# Designing a minibinder against a DsrE family protein

The target is a DsrE family protein from a Gemmatimonadota bacterium. Its site combines a strand near the N-terminus, the loops and short helix that follow it, and a helix bearing arginines.

Target sequence: MRSLAAVVVSLLIPTLLSAQERPAGEVIQHPNSTYASVPGMDFPGDADATYRFAWSLVAAADSAHQITPGFRAPARVLNALADDGVPAEQVHLALVAQGPSAVAMLDDEAYREIHGVDNPNLALLRELHENGVELVVCGQTMVGRDLARGDFPDFVKVSRAATAARVILAGRGYVFNPF

Starting binder, 73 residues: MLVDETEEYYIFDLGVDANGNFKSAEDLEDKVLNEATYAMEKLKNDPEYKNKPNPKNFKIVLVDGKYYLKVRK

In silico complex, binder last:
Amino acid sequence: MRSLAAVVVSLLIPTLLSAQERPAGEVIQHPNSTYASVPGMDFPGDADATYRFAWSLVAAADSAHQITPGFRAPARVLNALADDGVPAEQVHLALVAQGPSAVAMLDDEAYREIHGVDNPNLALLRELHENGVELVVCGQTMVGRDLARGDFPDFVKVSRAATAARVILAGRGYVFNPF
Amino acid sequence: MLVDETEEYYIFDLGVDANGNFKSAEDLEDKVLNEATYAMEKLKNDPEYKNKPNPKNFKIVLVDGKYYLKVRK
């Protein structure tokens, strides 16, 4: 009687071997940091360059259960530049969040009070902070929404205003997303 | 949902079809990434699973138009 084990292995393996893959990143492992392999990529980071870049964010996700899309960008940039051989100490990234994107940086207790669910963004945000990304919320958003410093994780910094944070970061050499 | 388990991996069906109706390529990506995040959180926090997954050892795969999450044990 012939073994059936070889047939079972064949049925499962061919399906998986035809896959397009998005592996966990080297620097940021959160699933929202992933990207597919790009055959023919020929626009790498310069290992001798220092990069300073910041994102001004307004929008959050359509659902309170979802990751804010704008939080993915620094995660992907950290992974992409590491893959290109740029030393981590040469990469300086920041997020400046106002409006709904600032609410997306709340701790679980404050987020739950507004939305009725734990904040799905916190694991990604904590990993970004641990890898040197500056996380800044707009103080004017906080005043307008009756939010306090204690409503945010310790790793989130509070600016007087998002516009002031942009000027401060620009003074430190950061370039901002053009929209 | 968990649909397979090998010696090395848990395999989750993310319930997202690449050929489905989406507003944009970004909408499709958002759905895939949020389902993968939810699956990872469920696995890490569910006492039903014998081995906690290593959060560093996963990949999202597209096979025959359907997205899956593979998580190394």

The binder sets its helix 1 against the arginine-bearing region and pairs its strand 3 with the target's strand. Nothing here has been made or tested, and all structures and binding effects are computed. Each variant alters the best design so far.

## 1. Binder positions 29, 33 and 62

Q: Is E29→H/L33→Q/L62→F predicted to help or hurt binding?

A: It hurts badly, and no reliable binding pose emerges. Binder E29 normally forms salt bridges with target R22 and R76, L33 packs against target N32 and R72, and L62 lies along target Q20. Losing both negative charge and hydrophobic packing is a plausible cause.

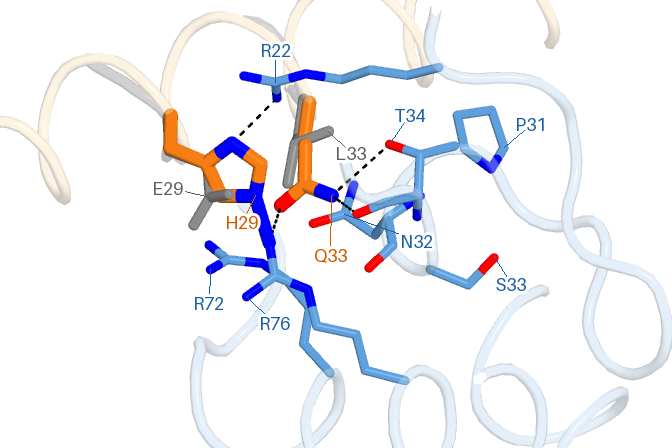
L33→Q and E29→H near target R22, N32, R72 and R76, with old side chains gray, new ones orange and target residues blue. These views use one predicted model apiece and draw its polar contacts as dashes; the text goes by what most predictions agree on, which may be fewer bonds.

## 2. Binder positions 60 and 63

Q: Is I60→T/V63→T worth pursuing for binding?

A: No, it is predicted to bind worse. Binder T60 keeps the backbone hydrogen bond to target R22 but loses isoleucine's packing there, probably because threonine is smaller and more polar. Position 63 stays peripheral. Binder F58 also loses its backbone bond to target A24, and new contacts elsewhere do not compensate.

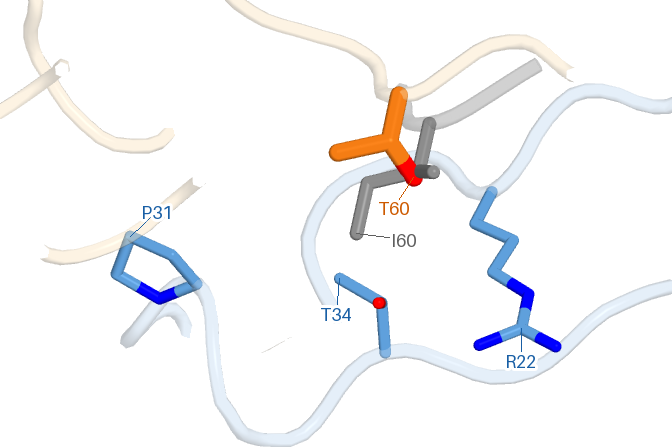
I60→T near target R22, P31 and T34.

## 3. Binder positions 34 and 62

Q: Give me a call on N34→E/L62→W: keep, cut, or indifferent?

A: Cut; predicted binding worsens sharply, with no convincing pose. Binder N34 rests on target Q66 and hydrogen-bonds to the backbone of target I67. Glutamate lacks asparagine's hydrogen-bond donor, while tryptophan may crowd the strand. Either could be responsible.

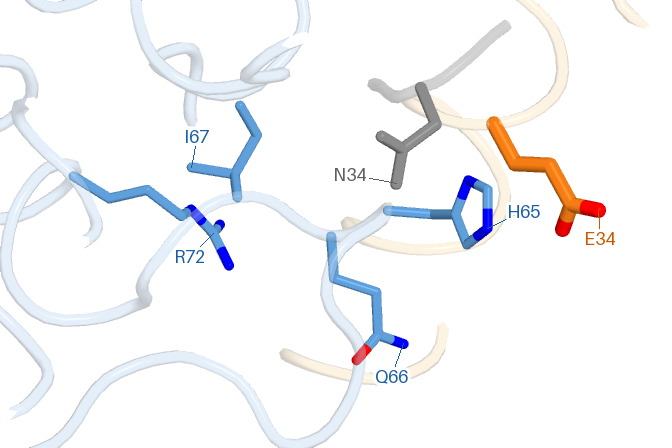
N34→E near target Q66, I67 and R72.

## 4. Binder positions 56 and 64

Q: For my report, what is the expected effect of K56→Y/D64→T on binding?

A: Essentially none is expected, so the starting design stays. Although the pose shifts, binder Y56 leans on target Q29 as lysine does, suggesting that this loop contact needs no charge. Position 64 makes no lasting contact in either form.

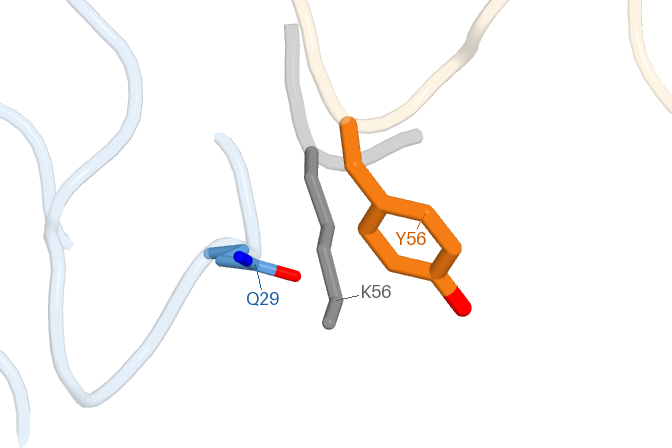
K56→Y beside target Q29.

## 5. Binder positions 57 and 59

Q: Does N57→K/K59→A help or hurt in the predictions?

A: It helps, and both substitutions are carried forward. Binder position 59 trades its salt bridge and packing with target E21 for packing on target P23, while position 57 still has no stable contact.

The pose shifts: binder A36 meets target P31, T37 moves from target H30 to I67, and F58 picks up target H30. The small alanine may let the binder settle more snugly, though its effect cannot be separated from that of K57.

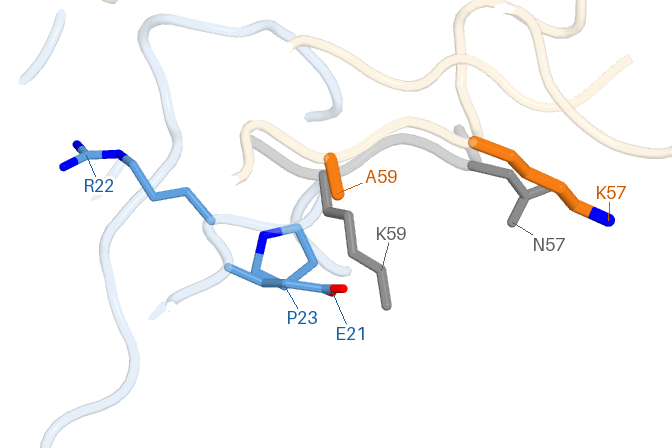
K59→A and N57→K near target E21, R22 and P23.

## 6. Binder positions 33, 58 and 60

Q: Is L33→Y/F58→I/I60→D worth pursuing?

A: No, it is predicted to bind far worse and finds no dependable pose. Three hydrophobic contacts change together: binder L33 against target N32 and R72, F58 in the patch around target P31, and I60 against target R22. Aspartate might seem to suit arginine, but I60 probably uses that residue's hydrocarbon stem.

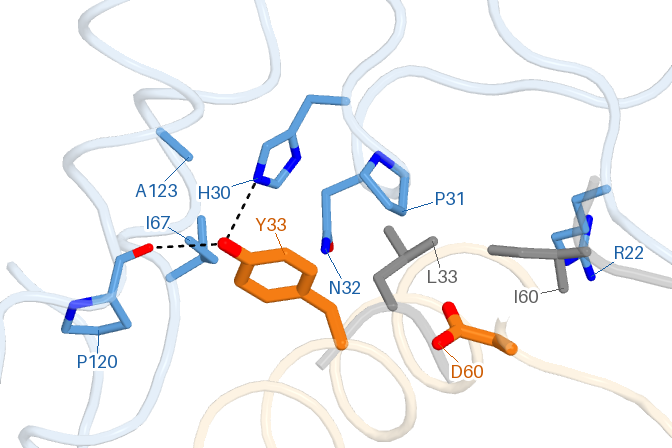
L33→Y and I60→D near target R22, P31 and N32.

## 7. Binder positions 6, 55 and 61

Q: Keep, cut, or indifferent on T6→S/P55→A/V61→K?

A: Cut; modelled binding worsens. Binder K61 replaces valine's packing on target E21 with a salt bridge, but the pose shifts and binder K70 loses its own bridge to that glutamate. The new charge pair may merely displace an existing one. Position 55 stops brushing target Q29, and position 6 remains without a steady contact.

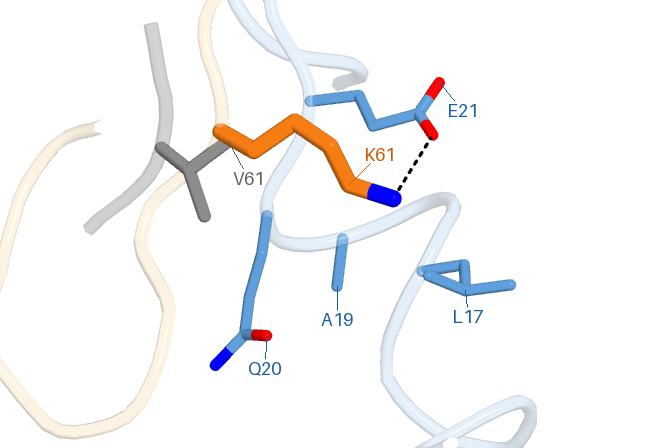
V61→K near target Q20 and E21.

## 8. Binder positions 29 and 60

Q: What effect should we expect from E29→D/I60→F?

A: Binding is expected to diminish greatly, with no trustworthy pose. Aspartate keeps the charge of binder E29 but may be too short to bridge target R22 and R76. Phenylalanine may be too bulky where binder I60 fits against target R22.

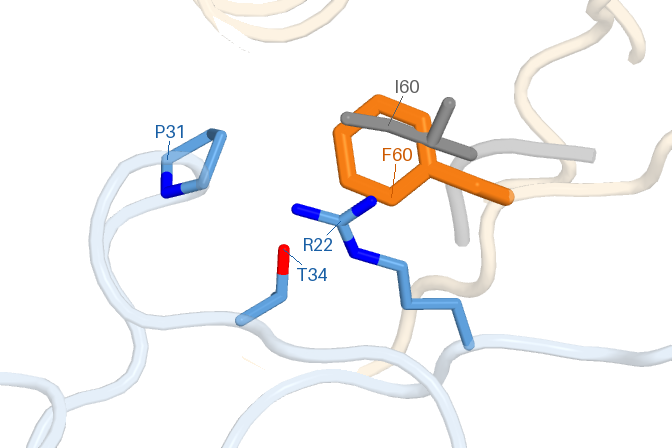
I60→F near target R22, P31 and T34.

## 9. Binder positions 33 and 62

Q: Would L33→F/L62→N help or hurt?

A: It is predicted to hurt severely, leaving the pose unresolved. A rigid ring may not fit where binder L33 meets target N32 and R72. Asparagine also favors strands less than leucine, which could disturb binder position 62's backbone bond to target Q20.

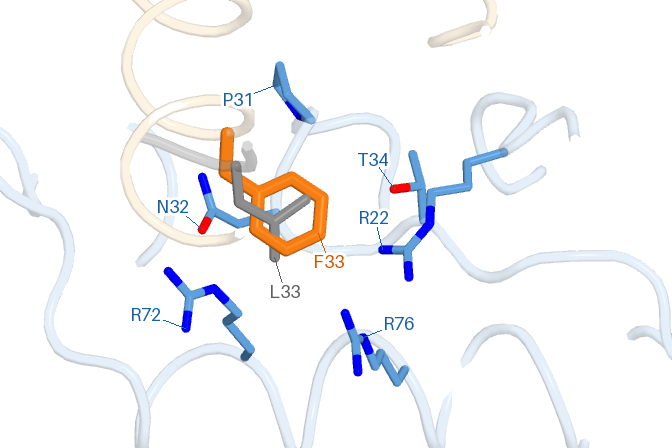
L33→F near target N32, R72 and R76.

## 10. Binder positions 11, 37 and 56

Q: Is I11→E/T37→I/K56→H worth taking further?

A: No, computed binding is much worse and no credible pose appears. Binder T37 touches target I67 and hydrogen-bonds to target N32, a bond isoleucine's side chain cannot make. Histidine alters the contact with target Q29. Binder I11 has no steady target contact, but a charge in its strand could unsettle the fold.

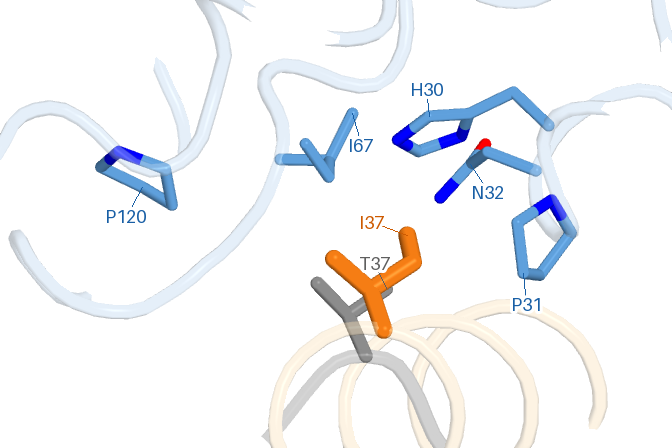
T37→I near target H30, N32 and I67.

## 11. Binder positions 7, 29 and 33

Q: What is the call on E7→Q/E29→I/L33→F?

A: Cut; predicted binding falls steeply, without a settled pose. Isoleucine at binder position 29 cannot form salt bridges with target R22 and R76, and position 33 again puts a ring by target R72. Binder E7, a loop residue with no lasting contact, is a less likely cause.

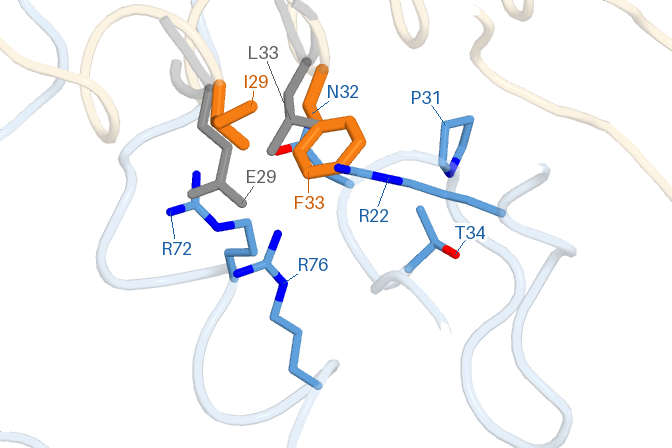
L33→F and E29→I near target R22, N32, R72 and R76.

## 12. Binder positions 7 and 33

Q: Briefly, what is the expected effect of E7→K/L33→E?

A: Much weaker binding is expected, with no reliable pose. Since binder E7 makes no steady contact, suspicion falls on position 33. Despite the nearby arginines, this spot seems to need leucine's nonpolar shape against target N32 and R72 more than another acid.

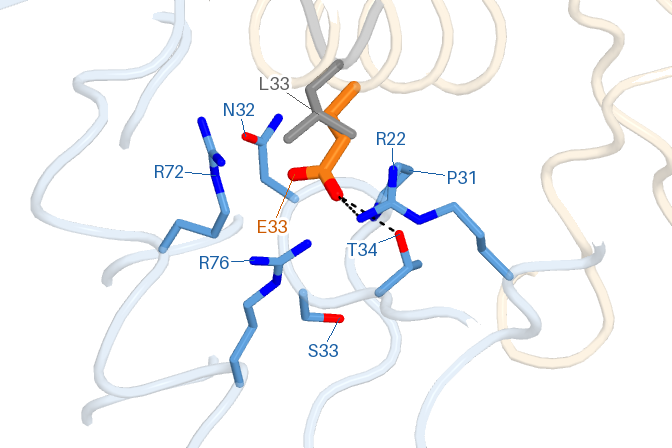
L33→E near target R22, N32, R72 and R76.

## 13. Binder positions 7, 30 and 62

Q: Does E7→Y/D30→E/L62→W help or hurt?

A: It hurts greatly in the prediction, which yields no convincing pose. Lengthening binder D30 may misalign its salt bridge with target R72. However, tryptophan beside target Q20 also features in variant 3 and could be responsible, and a role for the loop tyrosine cannot be excluded.

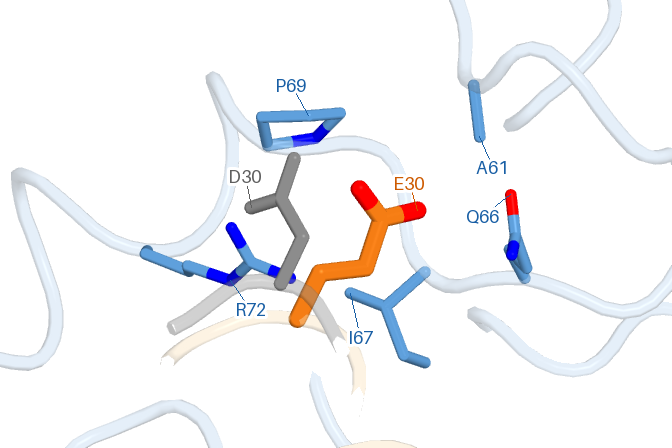
D30→E near target I67, P69 and R72, with the variant laid onto the earlier design's pose.

## 14. Binder positions 4, 55 and 63

Q: Is D4→G/P55→F/V63→T worth pursuing?

A: Yes, it is predicted to bind better, and all three substitutions are carried forward. Binder G4 grazes target A5, F55 gives up proline's faint touch on target Q29, and T63 brushes target T15 instead of A19. These marginal contacts do not explain the gain. The presence of V63→T here does suggest that I60→T is the liability in variant 2.

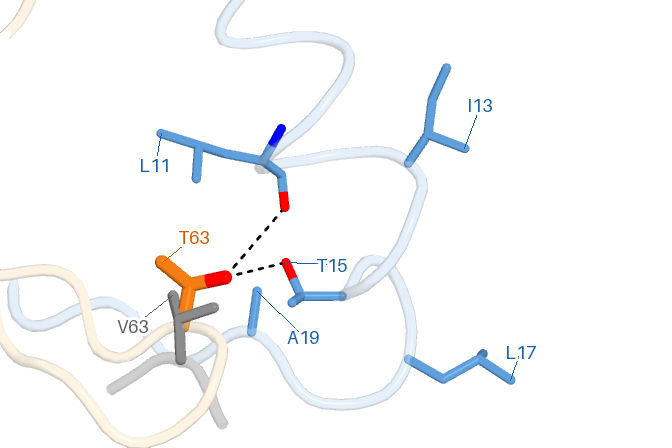
V63→T near target T15, L17 and A19.

## 15. Binder positions 5, 56 and 58

Q: Keep, cut, or indifferent on E5→W/K56→S/F58→I?

A: Cut; predicted binding is far worse. Binder I58 retains the backbone bond to target A24 and packing on target A24 and P31, but no longer covers target Q29, H30 and T34. Binder S56 scarcely reaches target Q29, and I60 loses its packing on target R22.

Binder W5 only skims the target's N-terminal region, and I11 newly meets target L16. The smaller side chains at 56 and 58 probably leave the patch underfilled.

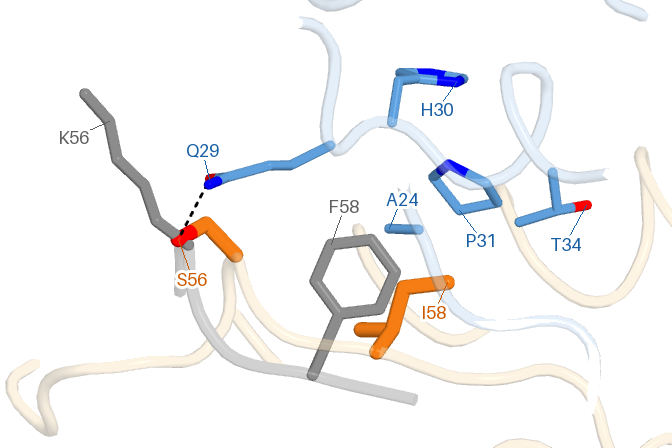
F58→I and K56→S near target A24, Q29, H30, P31 and T34.

## The resulting design

Variant 14 is the best overall, carrying D4→G/P55→F/N57→K/K59→A/V63→T. It is predicted to bind far better than the starting design, with a confidently modelled interface.

Final binder: MLVGETEEYYIFDLGVDANGNFKSAEDLEDKVLNEATYAMEKLKNDPEYKNKPNFKKFAIVLTDGKYYLKVRK

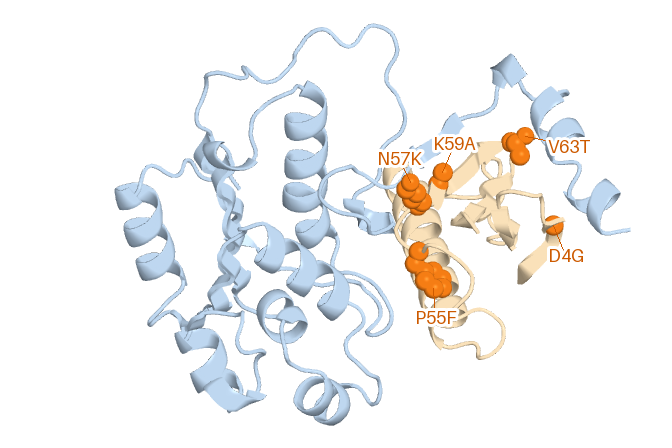
The whole final complex, with the target pale blue, the binder pale orange and side chains that differ from the start as orange spheres.

## What this target wants

Because substitutions come in groups, preferences at single positions are inferences. On binder helix 1, the predictions favor glutamate at 29 for target R22 and R76, aspartate at 30 for target R72, and leucine at 33 against target N32 and R72. They also favor the hydrogen-bonding N34 and T37, facing target I67 and N32, with a small A36 against target P31.

On binder strand 3, they favor backbone pairing from positions 58, 60 and 62 to target A24, R22 and Q20. The preferred side chains are an aromatic F58 across the target's P31 patch, a small A59 by target P23, and aliphatic I60, V61 and L62. Binder K70 supplies the charge for target E21, and lysine or tyrosine at binder position 56 can reach target Q29.

The predictions argue against changing the charge or length of the binder's acids at 29 and 30, putting rings or polar groups at 33, 60 or 62, or shrinking F58. The gains come with changes around these anchors that leave the anchors themselves intact.